Biochemist: The target is probable prefoldin subunit 6 from Neocopepoda.

Target sequence: MNAVEKLQKEFQESAEKLQTIQKDYSKALADRQTLDSQLNENRQVKEELDRAPKDCKIYKLIGPALVTQDLTEAKANVEKRIDYISGELKRKDDYLKALDKKQNEASEKMVEVQQKLQKMRSA

Starting minibinder: GSSIKYEFKTLKVNGEEIIVALYPSKNSDNYYFPDKLKDKDGNEFIIVLGYESIDYRDKTDEELIKLVEEALDAQ

Backbone model:
């Protein structure tokens, strides 16, 4: 494989990598938006439970059935879900940062290879 | 804006009155009521967990009773 063919292969590989990164980024961003919406919903439920009278009936859904649940237990369960979703959001944010770094690296490689190819054509 | 629909029915299951949700209004992992609901006497109640997107509106009362029994036994 000659030098031009090697550089052309490297360019194609970097372009394919960039396309994969952009696809992964778009999916991770959509997942993050879902998690953020879920977090806001759970925080609203927590606020409603904090304002609920002690004798307010609280239910959970099990299959098609509404089953009575203790108010203190309901608050604890919502708090655990908020903590879980917050953790998932942080992990997704860290992943998005890693993808952004990989995107920058792939873009820089493509520019480098293109410049080398351009020099070879000028000679 | 979204339109939220709730459909409930009360059934007797093993001598107890059980409220059955035929169609949960939200299709999400953490379904919660957007507004407080009221029972027949006007008392407010809250559903705190409703992750389920199953539509039970085509089920007979007999089928719903069986589904409720199975769900409660799995607890």
């Amino acid at each position: 494989m000659n030098a031009v063919e090697k550089l052309q292969k490297e360019f194609q590989e970097s372009a394919e990598k960039l396309q994969t990164i952009q696809k992964d980024y778009s999916k991770a961003l959509a997942d993050r938006q879902t998690l953020d919406s879920q977090l806001n919903e759970n925080r609203q439920v927590k606020e409603e439970l904090d304002r609920a009278p002690k004798d307010c009936k609280i239910y959970k859904l099990i299959g098609p059935a509404l089953v009575t649940q203790d108010l203190t237990e309901a608050k604890a369960n919502v708090e655990k879900r908020i903590d879980y979703i917050s953790g998932e959001l942080k992990r997704k944010d860290d992943y998005l940062k890693a993808l952004d770094k990989k995107q920058n690296e792939a873009s820089e490689k493509m520019v480098e290879v293109q410049q080398k190819l351009q020099k070879m054509r000028s000679a | 804006g979204s339109s939220i629909k709730y459909e409930f029915k009360t059934l007797k299951v093993n001598g107890e009155e059980i409220i059955v949700a035929l169609y949960p209004s939200k299709n999400s992992d953490n379904y919660y009521f957007p507004d407080k609901l009221k029972d027949k006497d006007g008392n407010e109640f809250i559903i705190v967990l409703g992750y389920e997107s199953i539509d039970y509106r085509d089920k007979t009362d007999e089928e719903l009773i069986k589904l409720v029994e199975e769900a409660l036994d799995a607890q």

Structural biologist: All structures and binding effects here are predicted from computer models, not measured.

Biochemist: What do the binder substitutions I46V and I47L do?

Structural biologist: Both sit in strand 4. I46 touches target C56 and I58 and makes backbone hydrogen bonds with K57 and Y59, while I47 meets target L66. Predicted affinity is about unchanged, so the starting design remains the baseline. The pose shifts: V46 keeps only the backbone bonds, and L47 meets target Y59.

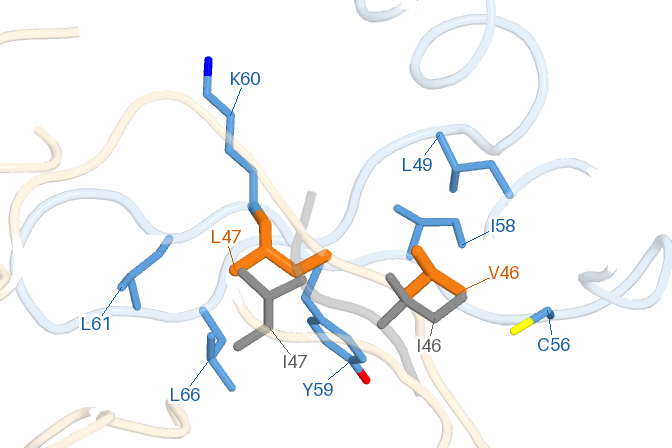
I46V and I47L near target I58, Y59 and L66, with old side chains gray, new ones orange and target residues blue. Dashes in these pictures mark polar contacts in a single prediction; only those that persist from model to model count as bonds in the text.

Biochemist: What about I47M alone, at that contact with target L66?

Structural biologist: This candidate is expected to bind much like the baseline, which stays. Methionine reaches both Y59 and L66 on the target, suggesting that the patch accepts more than one hydrophobic shape.

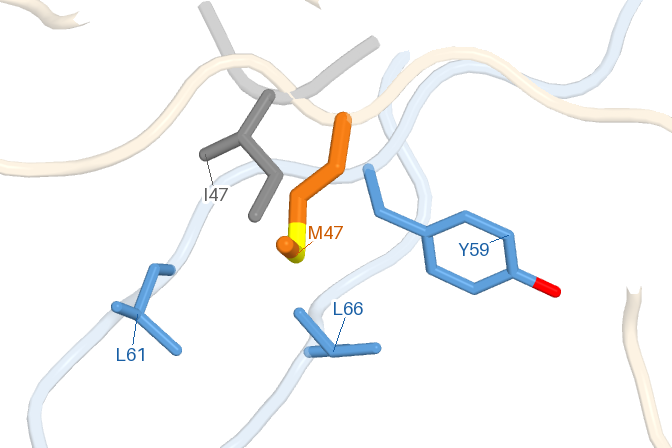
I47M beside target Y59, L61 and L66.

Biochemist: And K26R, I47W and L67K together?

Structural biologist: Loop residue K26 has no steady partner, I47 meets target L66, and L67 in helix 1 grazes target P64. Predicted binding hardly moves, and none is kept. W47 only skims target I58 and Y59, while K67 rests on P64. Binder D39 gains a salt bridge to target K57, perhaps offsetting a backbone bond lost between binder I46 and target Y59.

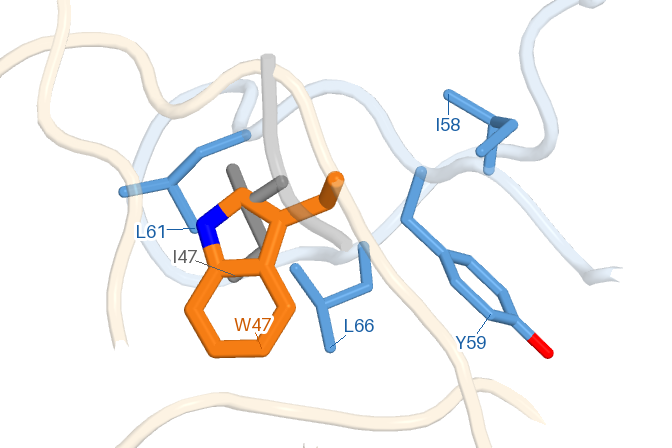
I47W with target I58, Y59 and L66.

Biochemist: How does a candidate with I18S, Y32R and Y56F fare?

Structural biologist: I18 in strand 2 brushes target A65 and L66, and loop residues Y32 and Y56 lie against target V45 and P64, respectively. It is a poorer predicted binder. It cannot be placed reliably on the target, so contacts cannot explain which substitution matters.

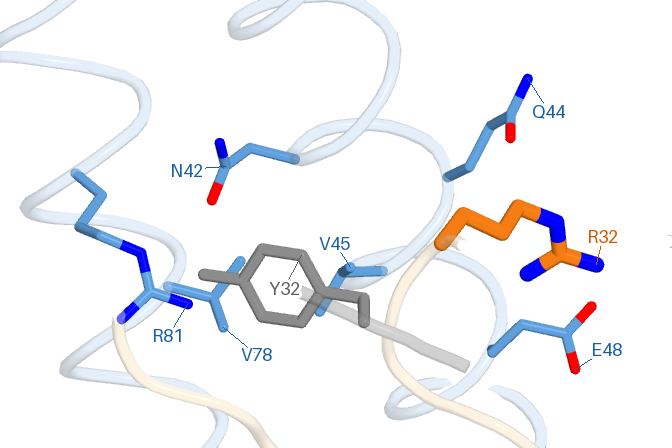
Y32R near target N42, V45 and R81.

Biochemist: What happens with Y31N and P34A?

Structural biologist: Neither Y31, in a loop, nor P34, in strand 3, touches the target consistently. The pair is expected to enhance affinity and enters the baseline. N31 lightly meets target Q38 and E41, and A34 settles against V45 and E48 on the target helix. Binder Y23, Y56 and L64 also gain contacts with target L61, G63 and P64, respectively. Removing proline may let the strand sit better, though neither substitution is tested alone.

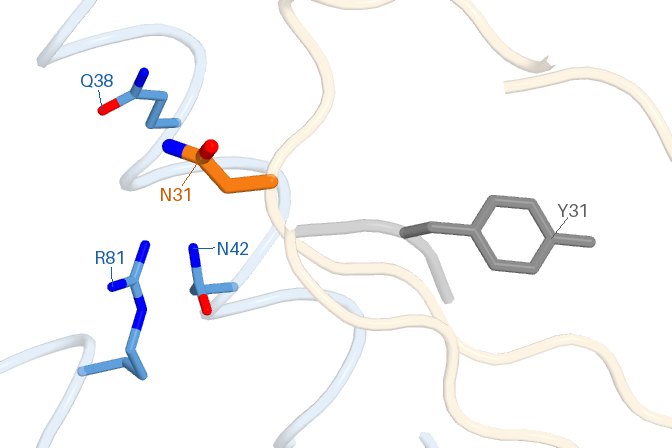
Y31N near target Q38, N42 and R81, with the old binder laid onto the new pose.

Biochemist: Does K36R, also in strand 3, change anything?

Structural biologist: K36 forms a salt bridge with target E48. Arginine gives a better predicted binder and is carried forward. It keeps the bridge and adds a hydrogen bond to the E48 backbone. Its broad guanidinium group probably serves both interactions well enough to outweigh the nearby positive charge of target R51.

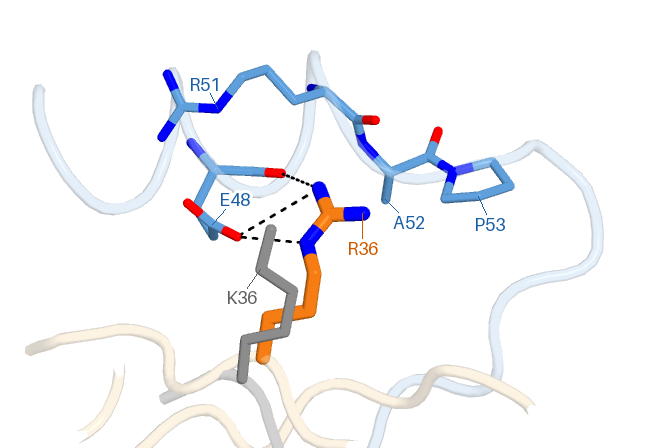
K36R beside target E48 and R51.

Biochemist: What about E44M in strand 4?

Structural biologist: E44 makes only glancing contact with target C56 and K57. The substitution is expected to reduce affinity sharply. M44 leans on C56, and binder V48 gains a backbone bond to target L61, but binder Y23 and I47 lose L61, and binder A21 loses target L66. The local gain may come at the cost of fit elsewhere.

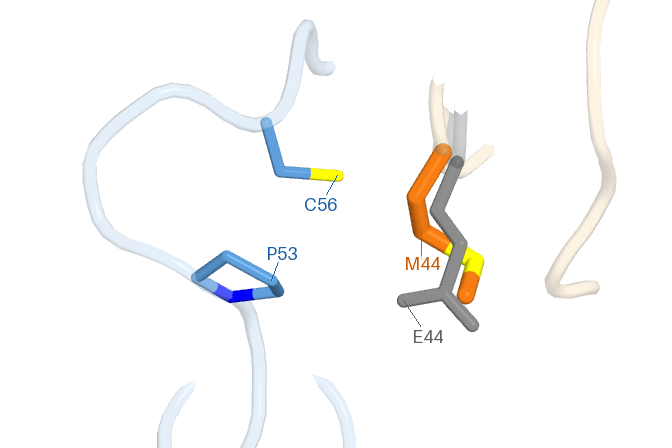
E44M near target P53 and C56.

Biochemist: And next door, F45L?

Structural biologist: The F45 ring lies against target K57 and Y59. Leucine makes a poorer predicted binder, so phenylalanine stays. L45 reaches the same partners, which suggests that a broad, flat ring covers them better than a smaller branched chain.

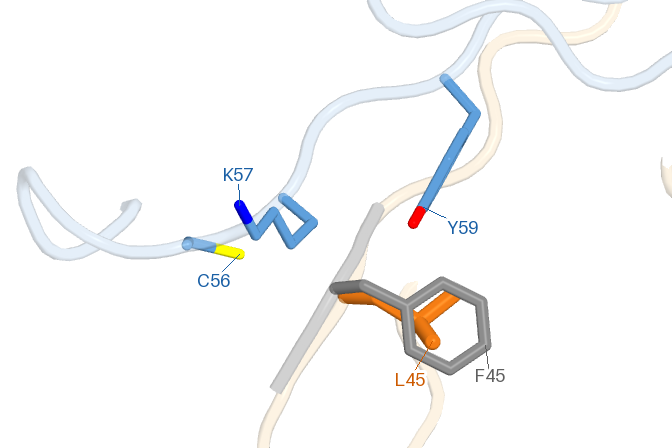
F45L beside target K57 and Y59.

Biochemist: What does Q75R do at the binder's C-terminus?

Structural biologist: Q75 rests against target I62. Expected affinity stays level, and the baseline holds. Arginine keeps that contact, probably through its hydrocarbon stem, with no evident partner for its charge.

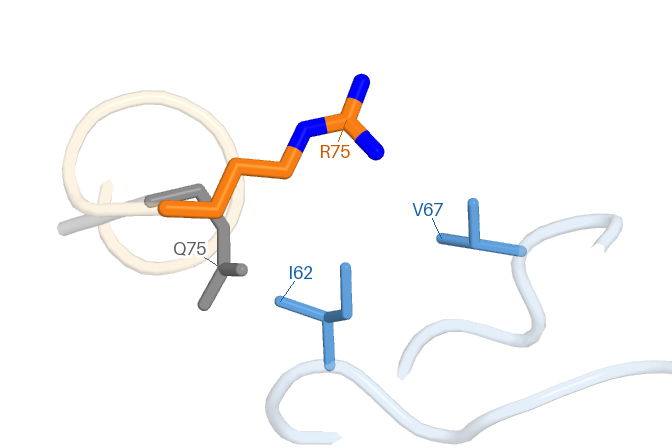
Q75R near target I62 and V67.

Biochemist: How about combining Y32I, F33Q and V48I?

Structural biologist: Y32 touches target N42, V45, V78 and R81, and hydrogen-bonds to R81. F33 in strand 3 grazes target V45, and V48 in strand 4 pairs with the backbone of target Y59. This candidate is expected to enhance affinity and becomes the baseline.

I32 now sits against target E41, N42 and V45, while Q33 remains peripheral. I48 contacts target L49 and I58 and bonds to the backbones of Y59 and L61. Binder Y6 reaches target L61, and binder Y23 hydrogen-bonds to the backbone of target G63. The extra methyl group of I48 may fill space between the target's helix and strand, but its share is not isolated.

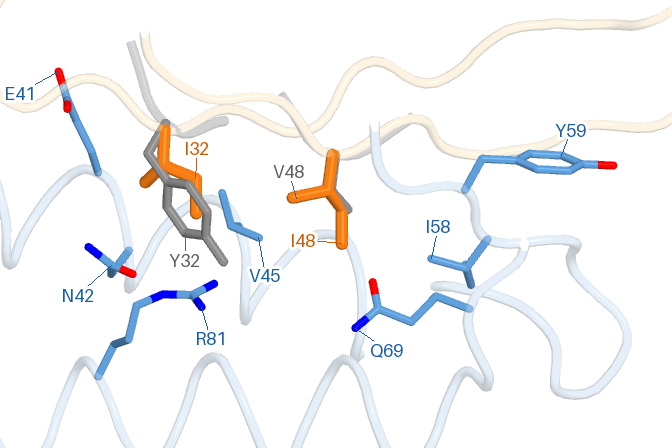
V48I and Y32I with target N42, V45, I58 and Y59.

Biochemist: What follows from Q33F, I47L and Q75P?

Structural biologist: Q33 brushes target V45, I47 now touches target L61 and L66, and Q75 meets target I62. The result is a poorer predicted binder. F33 stays peripheral, L47 trades L61 for target Y59, and P75 has no steady contact. Binder Y6 and Y23 also lose L61, so uncovering that leucine may contribute.

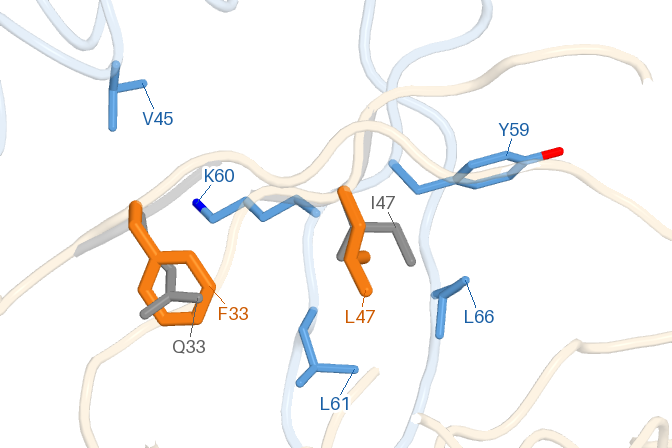
I47L and Q33F with target V45, Y59, L61 and L66.

Biochemist: Suppose R36P accompanies F45L?

Structural biologist: R36 holds target E48, and F45 covers target K57 and Y59. Together the substitutions are expected to reduce affinity greatly. P36 touches E48 without the salt bridge or hydrogen bond, and L45 makes just a backbone bond to K57. The drop exceeds that for F45L alone, which points toward proline, although the baseline has changed since then.

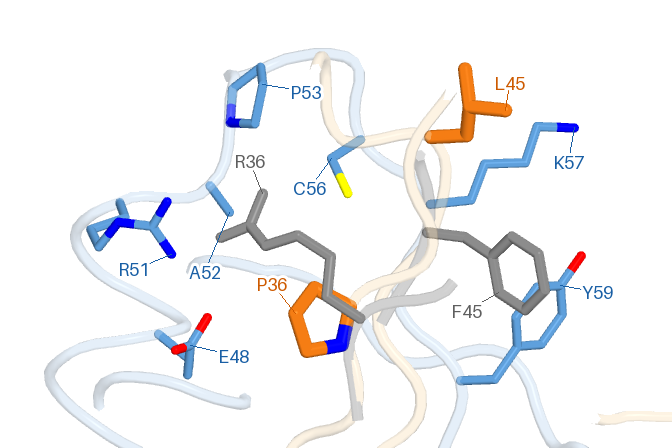
F45L and R36P near target E48, K57 and Y59.

Biochemist: What is the prediction for I47E with Y56F?

Structural biologist: I47 lies against target L61 and L66, and Y56 against the target's G63 and P64 loop. This is a far poorer predicted binder, with no dependable bound arrangement. Burying a carboxylate among leucines would probably be costly, but losing the tyrosine hydroxyl could matter too.

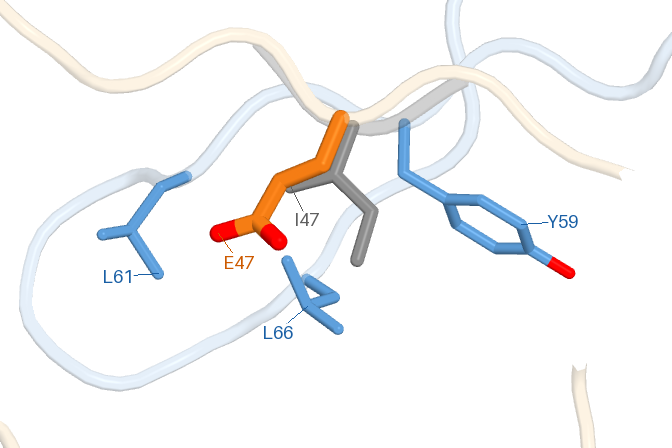
I47E beside target Y59, L61 and L66.

Biochemist: And I47D and Y56F, with L67I added?

Structural biologist: I47 and Y56 start with those same contacts, and L67 rests on target P64. The combination is expected to reduce affinity severely, and its placement is again uncertain. Charge at position 47 is a plausible cause. However, every candidate containing Y56F lacks a reliable pose, including the one that retains I47, so the effects cannot be separated.

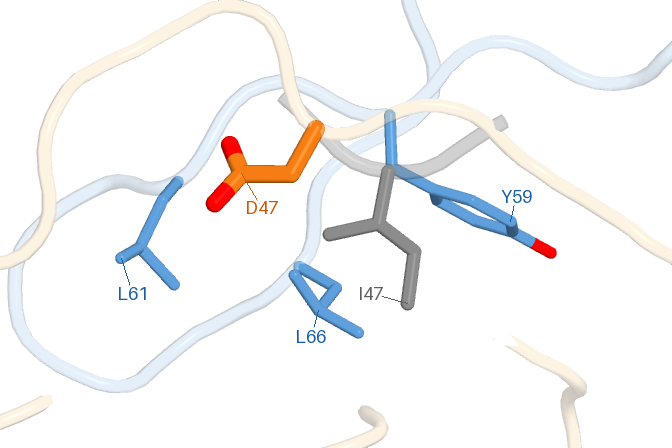
I47D beside target Y59, L61 and L66.

Biochemist: What does L67H alone do at that contact with target P64?

Structural biologist: Predicted binding is essentially the same, and the baseline keeps leucine. Histidine also lies against P64, as lysine does in an earlier candidate, so this helix position seems tolerant.

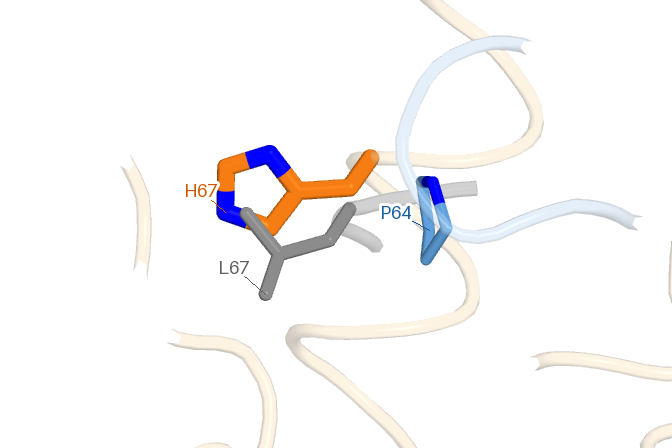
L67H next to target P64.

Biochemist: How do Y23R, F45W and I48Q work out?

Structural biologist: Loop residue Y23 engages target L61 and G63, F45 covers target K57 and Y59, and I48 tucks against target L49 and I58. The candidate is a much poorer predicted binder. R23 only skims L61, and Q48 keeps its backbone bonds but loses the hydrophobic contacts. Binder I32 also leaves target N42 and V45. W45 extends to target L66, but that apparently cannot compensate for the lost packing.

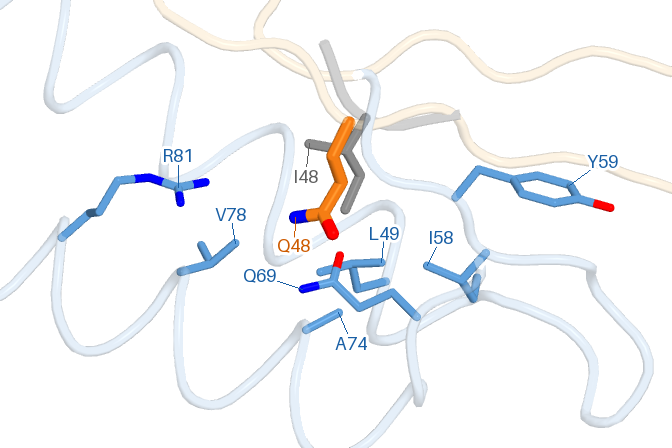
I48Q among target L49, I58 and Y59.

Biochemist: What about N30Y with R36P?

Structural biologist: N30, in a loop, hydrogen-bonds to target Q38, and R36 bridges to target E48. Replacing both is expected to reduce affinity by a wide margin. The pose shifts, with Y30 against target V45, V78 and R81 and P36 lacking a steady partner. Binder Y6 and Y23 lose target L61. Both R36P candidates fare badly, consistent with the arginine mattering or proline distorting the strand, though neither isolates it.

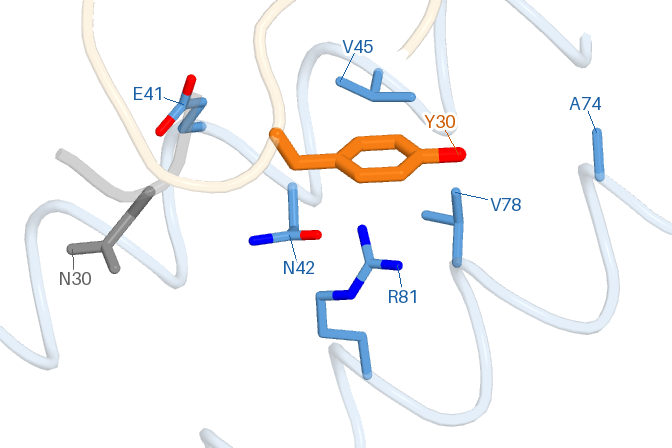
N30Y near target V45, V78 and R81, with the old binder laid onto the new pose.

Biochemist: And V20Y, F45Q and I46W?

Structural biologist: V20 in strand 2 touches target P64, and F45 covers target K57 and Y59. I46 pairs with their backbones while contacting target L49, C56 and I58. This gives a far poorer predicted binder. Y20 adds target A65, but Q45 makes only a backbone bond to K57, and W46 lies against K57 and Y59 without backbone pairing. Binder I47 now bonds to K57, suggesting that the strand slips out of register.

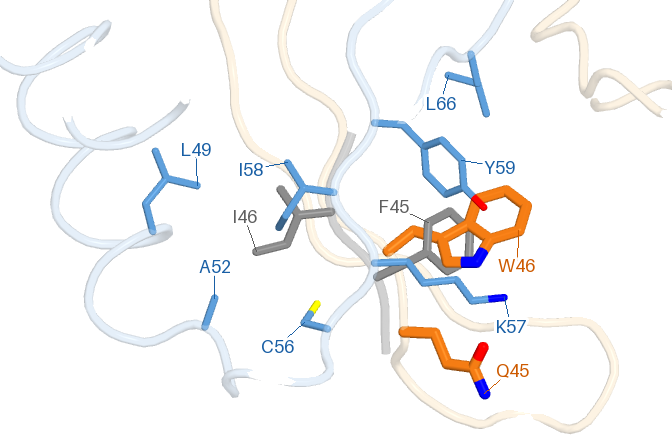
I46W and F45Q with target C56, K57, I58 and Y59.

Biochemist: Which design comes out best overall?

Structural biologist: The one carrying Y31N, Y32I, F33Q, P34A, K36R and V48I. It is a far better predicted binder than the start, with a confidently modelled interface.

Final sequence: GSSIKYEFKTLKVNGEEIIVALYPSKNSDNNIQADRLKDKDGNEFIIILGYESIDYRDKTDEELIKLVEEALDAQ

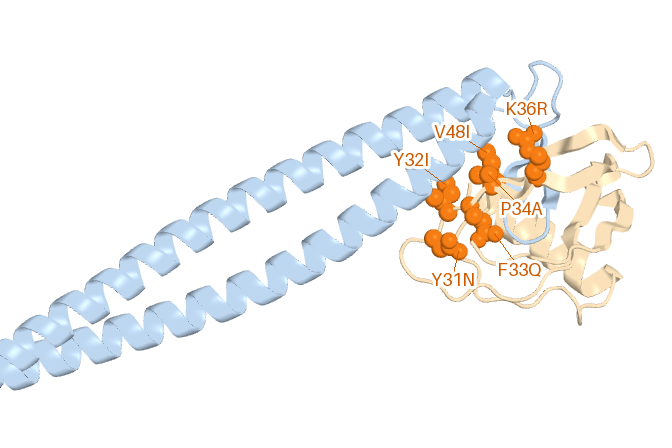
The final complex, with the target pale blue, the binder pale orange and side chains that differ from the start as orange spheres.

Biochemist: So what does this target want from a binder?

Structural biologist: The predictions favor backbone pairing supported by hydrophobic side chains. Binder I46 and I48 pair along target K57, Y59 and L61 while their branched side chains meet L49 and I58. Binder I19 and A21 pair with target L66 and P64. An aromatic ring suits binder position 45, and a medium-sized hydrophobic residue suits 47. Binder Y6, Y23 and Y56 cover target L61 and the adjoining loop.

Along the target helix, the favored design has isoleucine at binder position 32, alanine at 34 and arginine at 36 to engage target E48. Binder positions 67 and 75 appear more permissive.

The predictions argue against E44M and F45L directly. From combined substitutions, they also caution against proline at 36, acids at 47, glutamine at 45 or 48, tryptophan at 46, and Y56F. A new local contact seems worth little if it loosens the rest of the interface, especially around target L61.